# Side chains at the interface of a minibinder and an SH3b domain-containing protein

Target, an SH3b domain-containing protein from Hyphomicrobiales: MTSLPVSLRRAALSALALLALCSASQAQTPAAAATRPEAAAEEGQDAEMSRKLPLPRFVSLKSARVNLRVGPGKDYAVSWLYMKPGLPVEIIQEFDQWRRIRDAEGTEGWVYHSLLSGERTALAAPWLRAKKGALVTVHRSAAADSTVVAQMEPGVVAKVRECSFSWCEVEAGGRRGFVSQNEMWGVYPDERF

Starting binder: MIITEIEKFKTVQLNLEDARILFEAKVPLYARSKAGFFKEIFTLEQIEETLKKGETIEIKIEN

All structures and effects on binding described here are computed predictions, not measurements.

## Around target Trp80 and Glu105

Problem: Binder Gln46 hydrogen-bonds to the target's Ser79 backbone and rests on Trp80, while binder Glu55 lies near like-charged target Glu105. Is Q46Y+E55R affinity-enhancing, affinity-reducing or neutral?

Solution: Affinity-reducing, as modelled, so the start remains the reference, the best design so far. Tyr46 touches both target residues without the hydrogen bond. Arg55 forms a salt bridge with target Glu105, but binder Ala35 and Phe37 lose contact there. These losses may outweigh the gain.

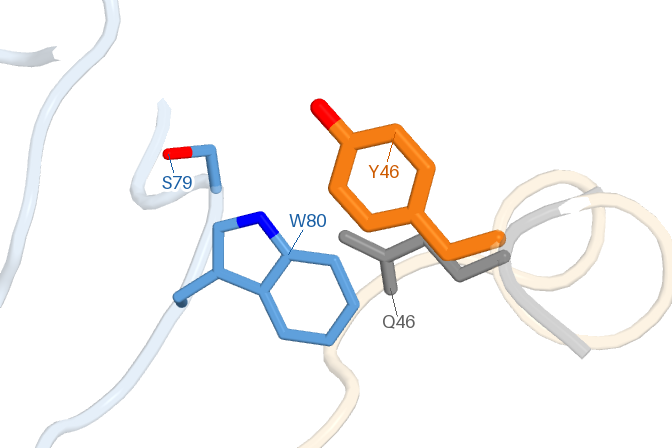
Q46Y beside target Ser79 and Trp80, with the old side chain gray, the new one orange and target residues blue. The close-ups each come from a single predicted structure, whose polar contacts are dashed; the text counts only contacts that most of the models share.

Problem: Binder Ala35 hydrogen-bonds through its backbone to target Glu105, and Gln46 meets target Ser79 and Trp80. Is binding lower or higher after A35D+Q46M?

Solution: Far lower, by prediction. No reliable pose emerges. Aspartate may repel target Glu105, and methionine cannot replace glutamine's hydrogen bond, but their effects cannot be separated.

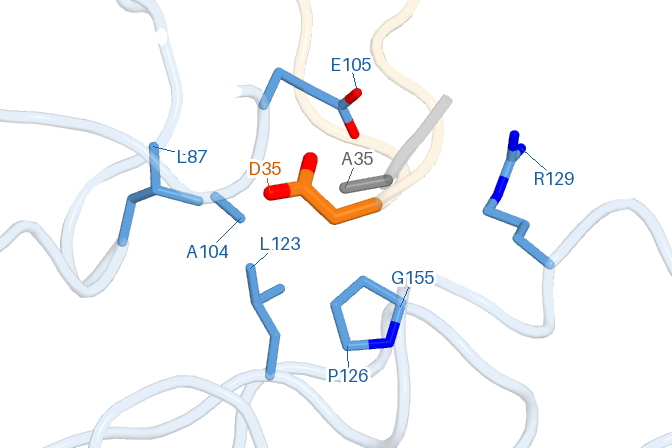
A35D laid onto the earlier design's pose, near target Ala104, Glu105 and Arg129.

Problem: How would binding shift with A35Q alone, at the alanine whose backbone bonds to target Glu105?

Solution: It is predicted to weaken greatly. The binder cannot be placed with confidence. Since glutamine is uncharged, this loop position may have little tolerance for bulk.

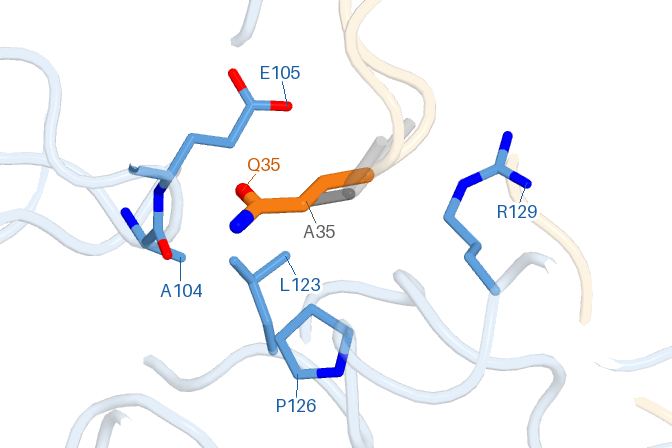
A35Q with target Ala104, Glu105, Leu123, Pro126 and Arg129.

## The paired strands and the N-terminal anchor

Problem: Binder Phe37 touches target Tyr82, Leu87, Asp103 and Glu105. Binder Glu40 pairs backbones with target Leu81 and charges with target Arg65. What is the impact of F37Y+E40Q on binding?

Solution: Positive, as predicted, and this candidate becomes the reference. Tyr37 packs against target Tyr82, Lys84 and Leu87 and hydrogen-bonds to Asp103. Gln40 keeps the backbone pairing without the salt bridge. The added hydroxyl plausibly suits this partly polar patch, though either substitution could be responsible.

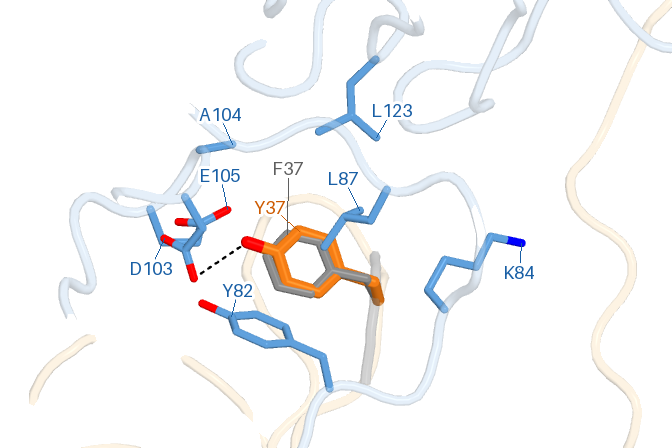
F37Y among target Tyr82, Lys84, Leu87 and Asp103.

Problem: Binder Thr4 leans on target Glu153. How does T4I compare with the reference in affinity?

Solution: It is predicted to fall short. Ile4 takes the site Ile3 held, among target Ala150, Met152, Val156, Ala172, Gly173 and Arg175, and binder Met1 loses its backbone bond to target Gln151. Another isoleucine seems to pull the tail out of register.

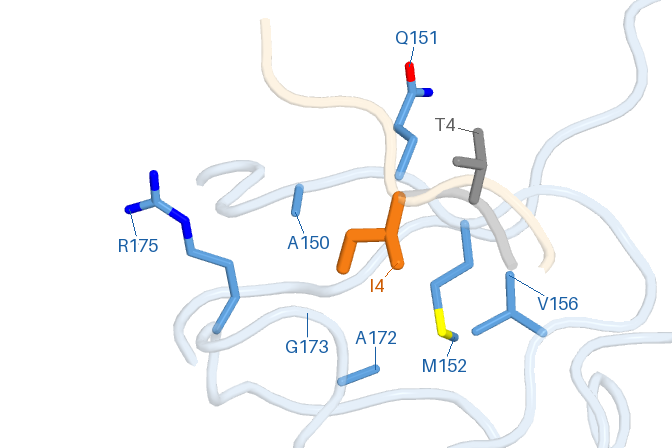
T4I with target Ala150, Met152, Val156 and Arg175.

Problem: Binder Tyr30 touches target Met83, while binder Ile59 has no lasting target contact. Does Y30I+I59V enhance affinity, reduce it or neither?

Solution: It enhances computed affinity, and both substitutions carry forward. Ile30 still meets target Met83, and binder Tyr37 now also packs against target Asp103. A compact aliphatic side chain may fit methionine better, but Val59 could contribute through the fold.

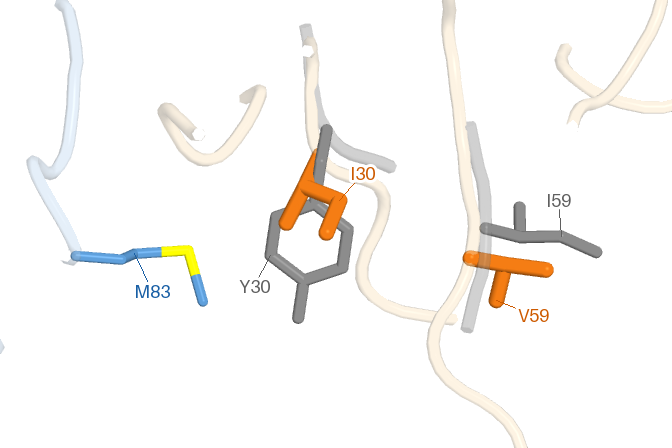
Y30I+I59V, shown with target Met83.

Problem: Binder Ile21 makes no steady target contact, while Tyr37 sits against target Tyr82, Lys84 and Leu87 and bonds to Asp103. Is binding lower or higher after I21K+Y37E?

Solution: Much lower, as computed. No dependable pose remains. Glutamate would face the like charge of target Asp103, and lysine may destabilize the binder's fold; either could account for the loss.

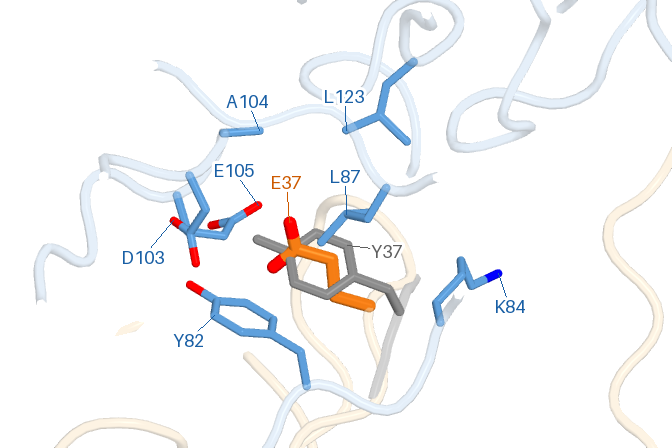
Y37E with target Tyr82, Leu87, Asp103 and Glu105.

Problem: The backbone of binder Lys34 bonds to target Arg129. How would binding shift with K34R?

Solution: It is expected to stay about level, so lysine is kept. Arg34 makes a backbone hydrogen bond and a salt bridge with target Glu105, while binder Tyr37 loses packing against target Asp103. The changes may roughly cancel.

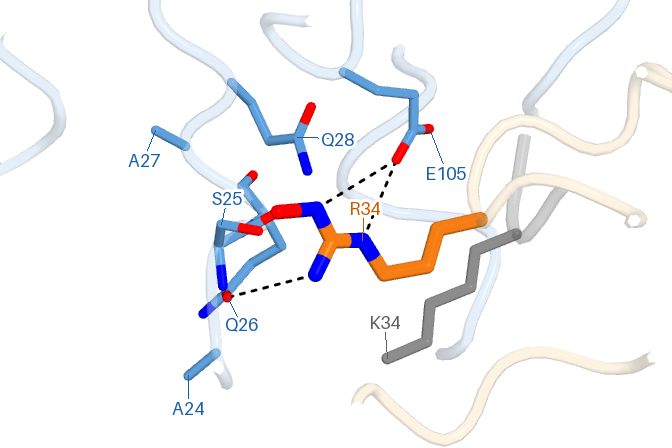
K34R with target Glu105 and the stretch from Ala24 to Gln28.

Problem: Binder Phe38 only grazes target Leu81, Tyr82 and Met83. How would you describe the impact of F38P?

Solution: Positive for predicted binding, making this the reference. Pro38 packs against target Met83 and forms a backbone hydrogen bond with it, necessarily through proline's carbonyl. Binder Arg32 is no longer near like-charged target Arg129, though Lys39 loses its links to target Asp103 and Thr107. Proline's ring may hold the strand in a shape suited to pairing.

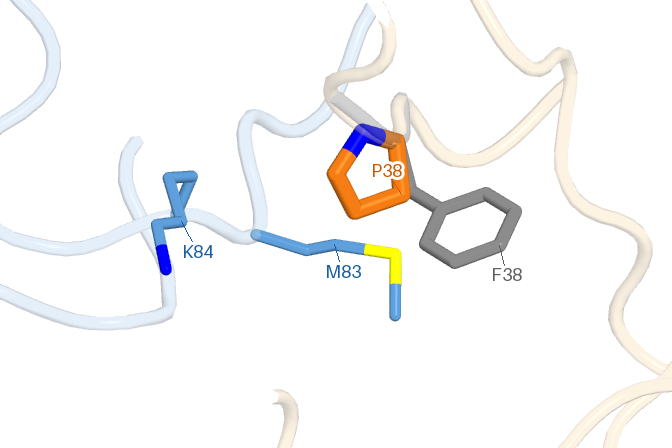
F38P beside target Met83 and Lys84.

## The target surface from Val78 to Met83 and its neighbors

Problem: Binder Gln46 bonds to the target's Ser79 backbone and touches Trp80. How does Q46W compare with the reference?

Solution: It falls short in modelled affinity. Trp46 contacts both target residues but, like tyrosine earlier, lacks the hydrogen bond. That bond appears more valuable here than aromatic surface.

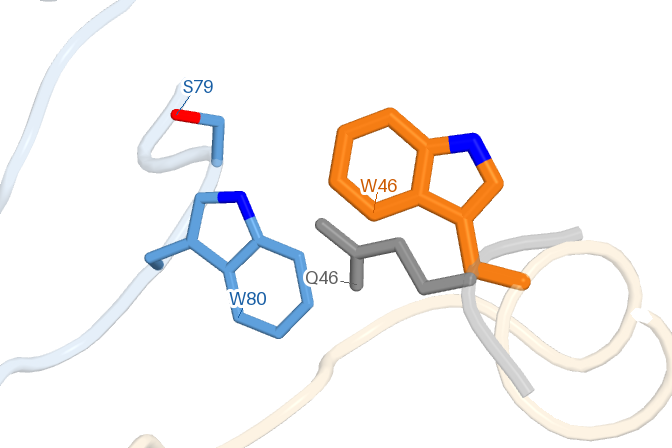
Q46W against target Ser79 and Trp80.

Problem: Binder Ile30 touches target Met83, and Gln40 pairs with target Leu81. Is I30K+Q40Y affinity-enhancing, affinity-reducing or neutral?

Solution: Strongly affinity-reducing, by prediction. Both positions keep their contacts and Tyr40 also reaches target Met83, but binder Phe9 leaves it, and Glu5 loses packing against target Val157. Added charge or bulk may upset the nonpolar cluster around the methionine.

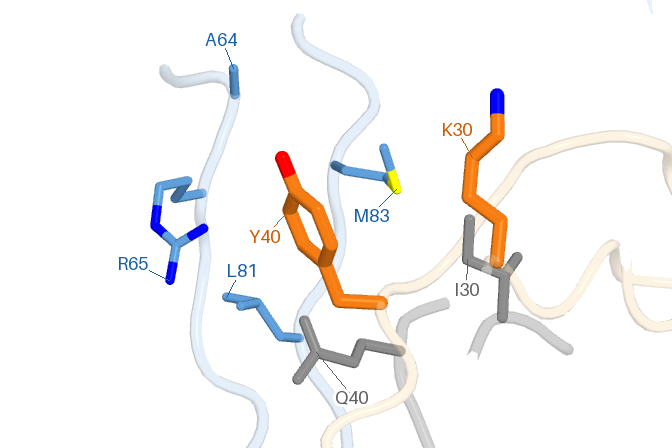
I30K+Q40Y with target Ala64, Arg65, Leu81 and Met83.

Problem: Target Glu105 bonds to the binder's Ala35 backbone and lies near binder Glu55. Is binding lower or higher after A35S+E55K?

Solution: Lower, as modelled. Ser35 keeps the bond, Lys55 forms a salt bridge with target Glu105, and binder Lys39 gains one with target Asp103. The contacts do not explain the decline.

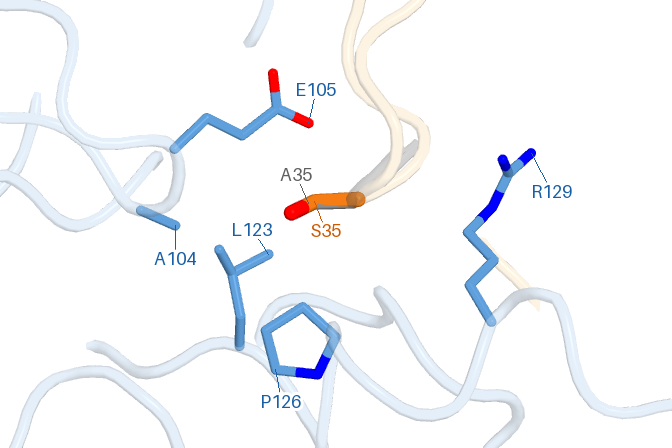
A35S near target Ala104, Glu105 and Pro126.

Problem: Binder Phe9 rests on target Met83, and Phe42 covers target Val78, Ser79, Trp80 and Leu81. How would binding shift with F9D+F42E?

Solution: It is expected to weaken. Asp9 has no stable target contact, and Glu42 misses target Leu81. Carboxylates are probably poor replacements for rings on these largely nonpolar surfaces.

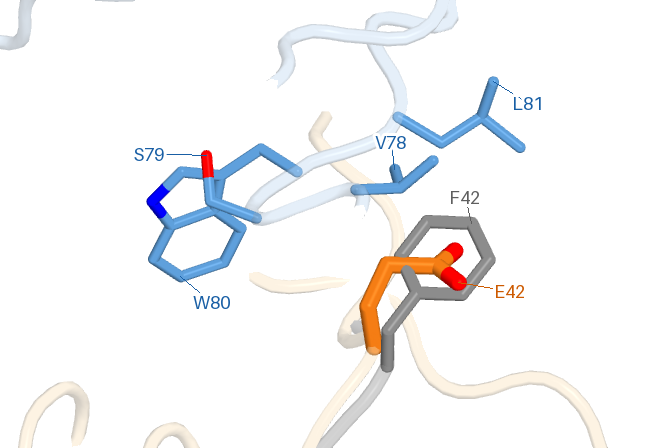
F42E along target Val78 to Leu81, with the old binder laid onto the new pose.

Problem: Binder Glu5 forms a salt bridge with target Lys84, touches target Val156 and Val157, and bonds to the latter's backbone. Binder Ala35 bonds to target Glu105. What is the impact of E5R+A35M?

Solution: Strongly negative for predicted binding. Arg5 loses the salt bridge and hydrogen bond and lies near like-charged target Arg129. Met35 touches target Ala104, Glu105 and Pro126 without the backbone bond. Charge reversal and bulk may both contribute.

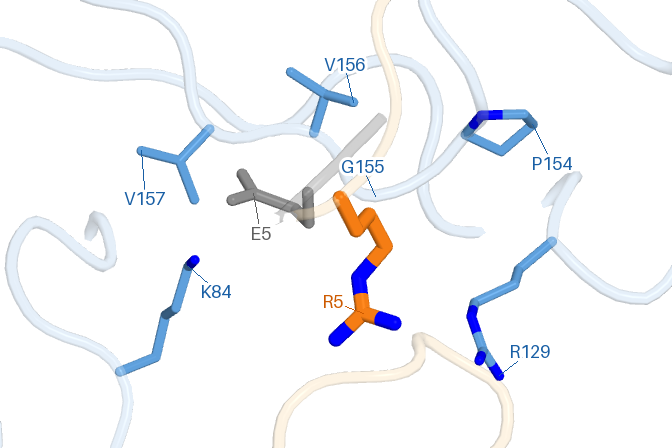
E5R with target Lys84, Arg129, Val156 and Val157.

Problem: Binder Lys34 now only brushes target Glu105, Pro126 and Arg129, while Tyr37 contacts target Tyr82, Leu87, Asp103 and Leu123. How does K34M+Y37V compare with the reference?

Solution: It matches closely in predicted affinity and is not carried forward. Val37 retains only target Tyr82 and Leu87. However, the Met34 backbone bonds to target Glu105 and Arg129, and binder Gln40 to target Arg65, perhaps offsetting tyrosine's lost hydrogen bond.

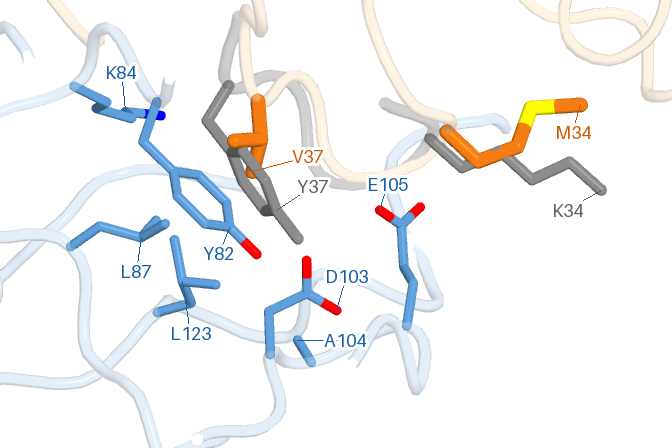
K34M+Y37V with target Tyr82, Leu87, Asp103 and Glu105.

Problem: Binder Ile30 meets target Met83, and Phe42 spans target Val78 to Leu81. Does I30Y+F42K enhance affinity, reduce it or neither?

Solution: It sharply reduces computed affinity. Lys42 misses target Leu81. Tyr30 still touches target Met83, which loses its contact with binder Phe9 and its backbone bond to binder Pro38. Crowding there may compound the loss of the Phe42 ring.

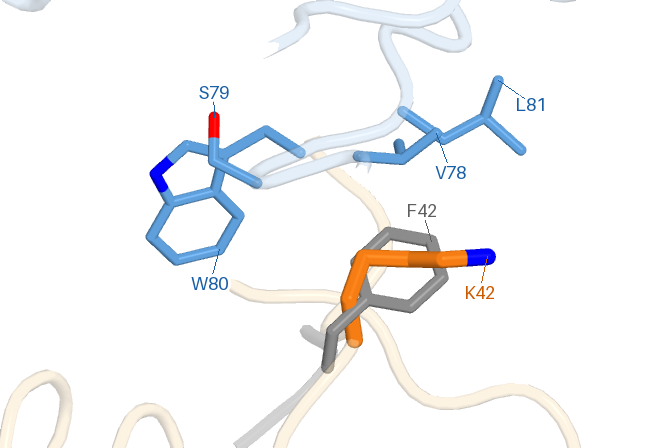
F42K beside target Val78, Ser79, Trp80 and Leu81.

## The whole interface

The best design combines Y30I+F37Y+F38P+E40Q+I59V and is predicted to bind far better than the start, with a confidently modelled interface.

Its sequence: MIITEIEKFKTVQLNLEDARILFEAKVPLIARSKAGYPKQIFTLEQIEETLKKGETIEVKIEN

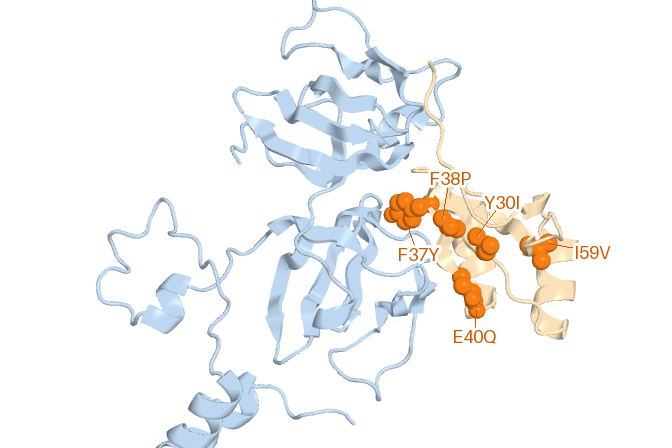
The final complex, with the target pale blue, the binder pale orange and side chains that differ from the start as orange spheres.

The predictions favor a binder that pairs backbones with the target in two places: Ile3 with target Gln151 and Glu153, its side chain filling a largely nonpolar site, and Pro38 and Gln40 with target Met83 and Leu81. They favor hydrophobic side chains alongside, with Phe9 and Ile30 on target Met83 and Phe42 across target Val78 to Leu81. Binder position 37 suits tyrosine, although valine is tolerated together with Met34. Polar contacts come from an acidic Glu5 facing target Lys84, Gln46 reaching the target's Ser79 backbone, and the backbone of a small Ala35 beside target Glu105.

They disfavor larger residues at binder position 35, aromatics at 46 and a competing isoleucine at 4. Paired substitutions also caution against charges at 9, 30, 37 and 42 and charge reversal at 5. No candidate that adds a salt bridge to target Glu105 improves predicted binding.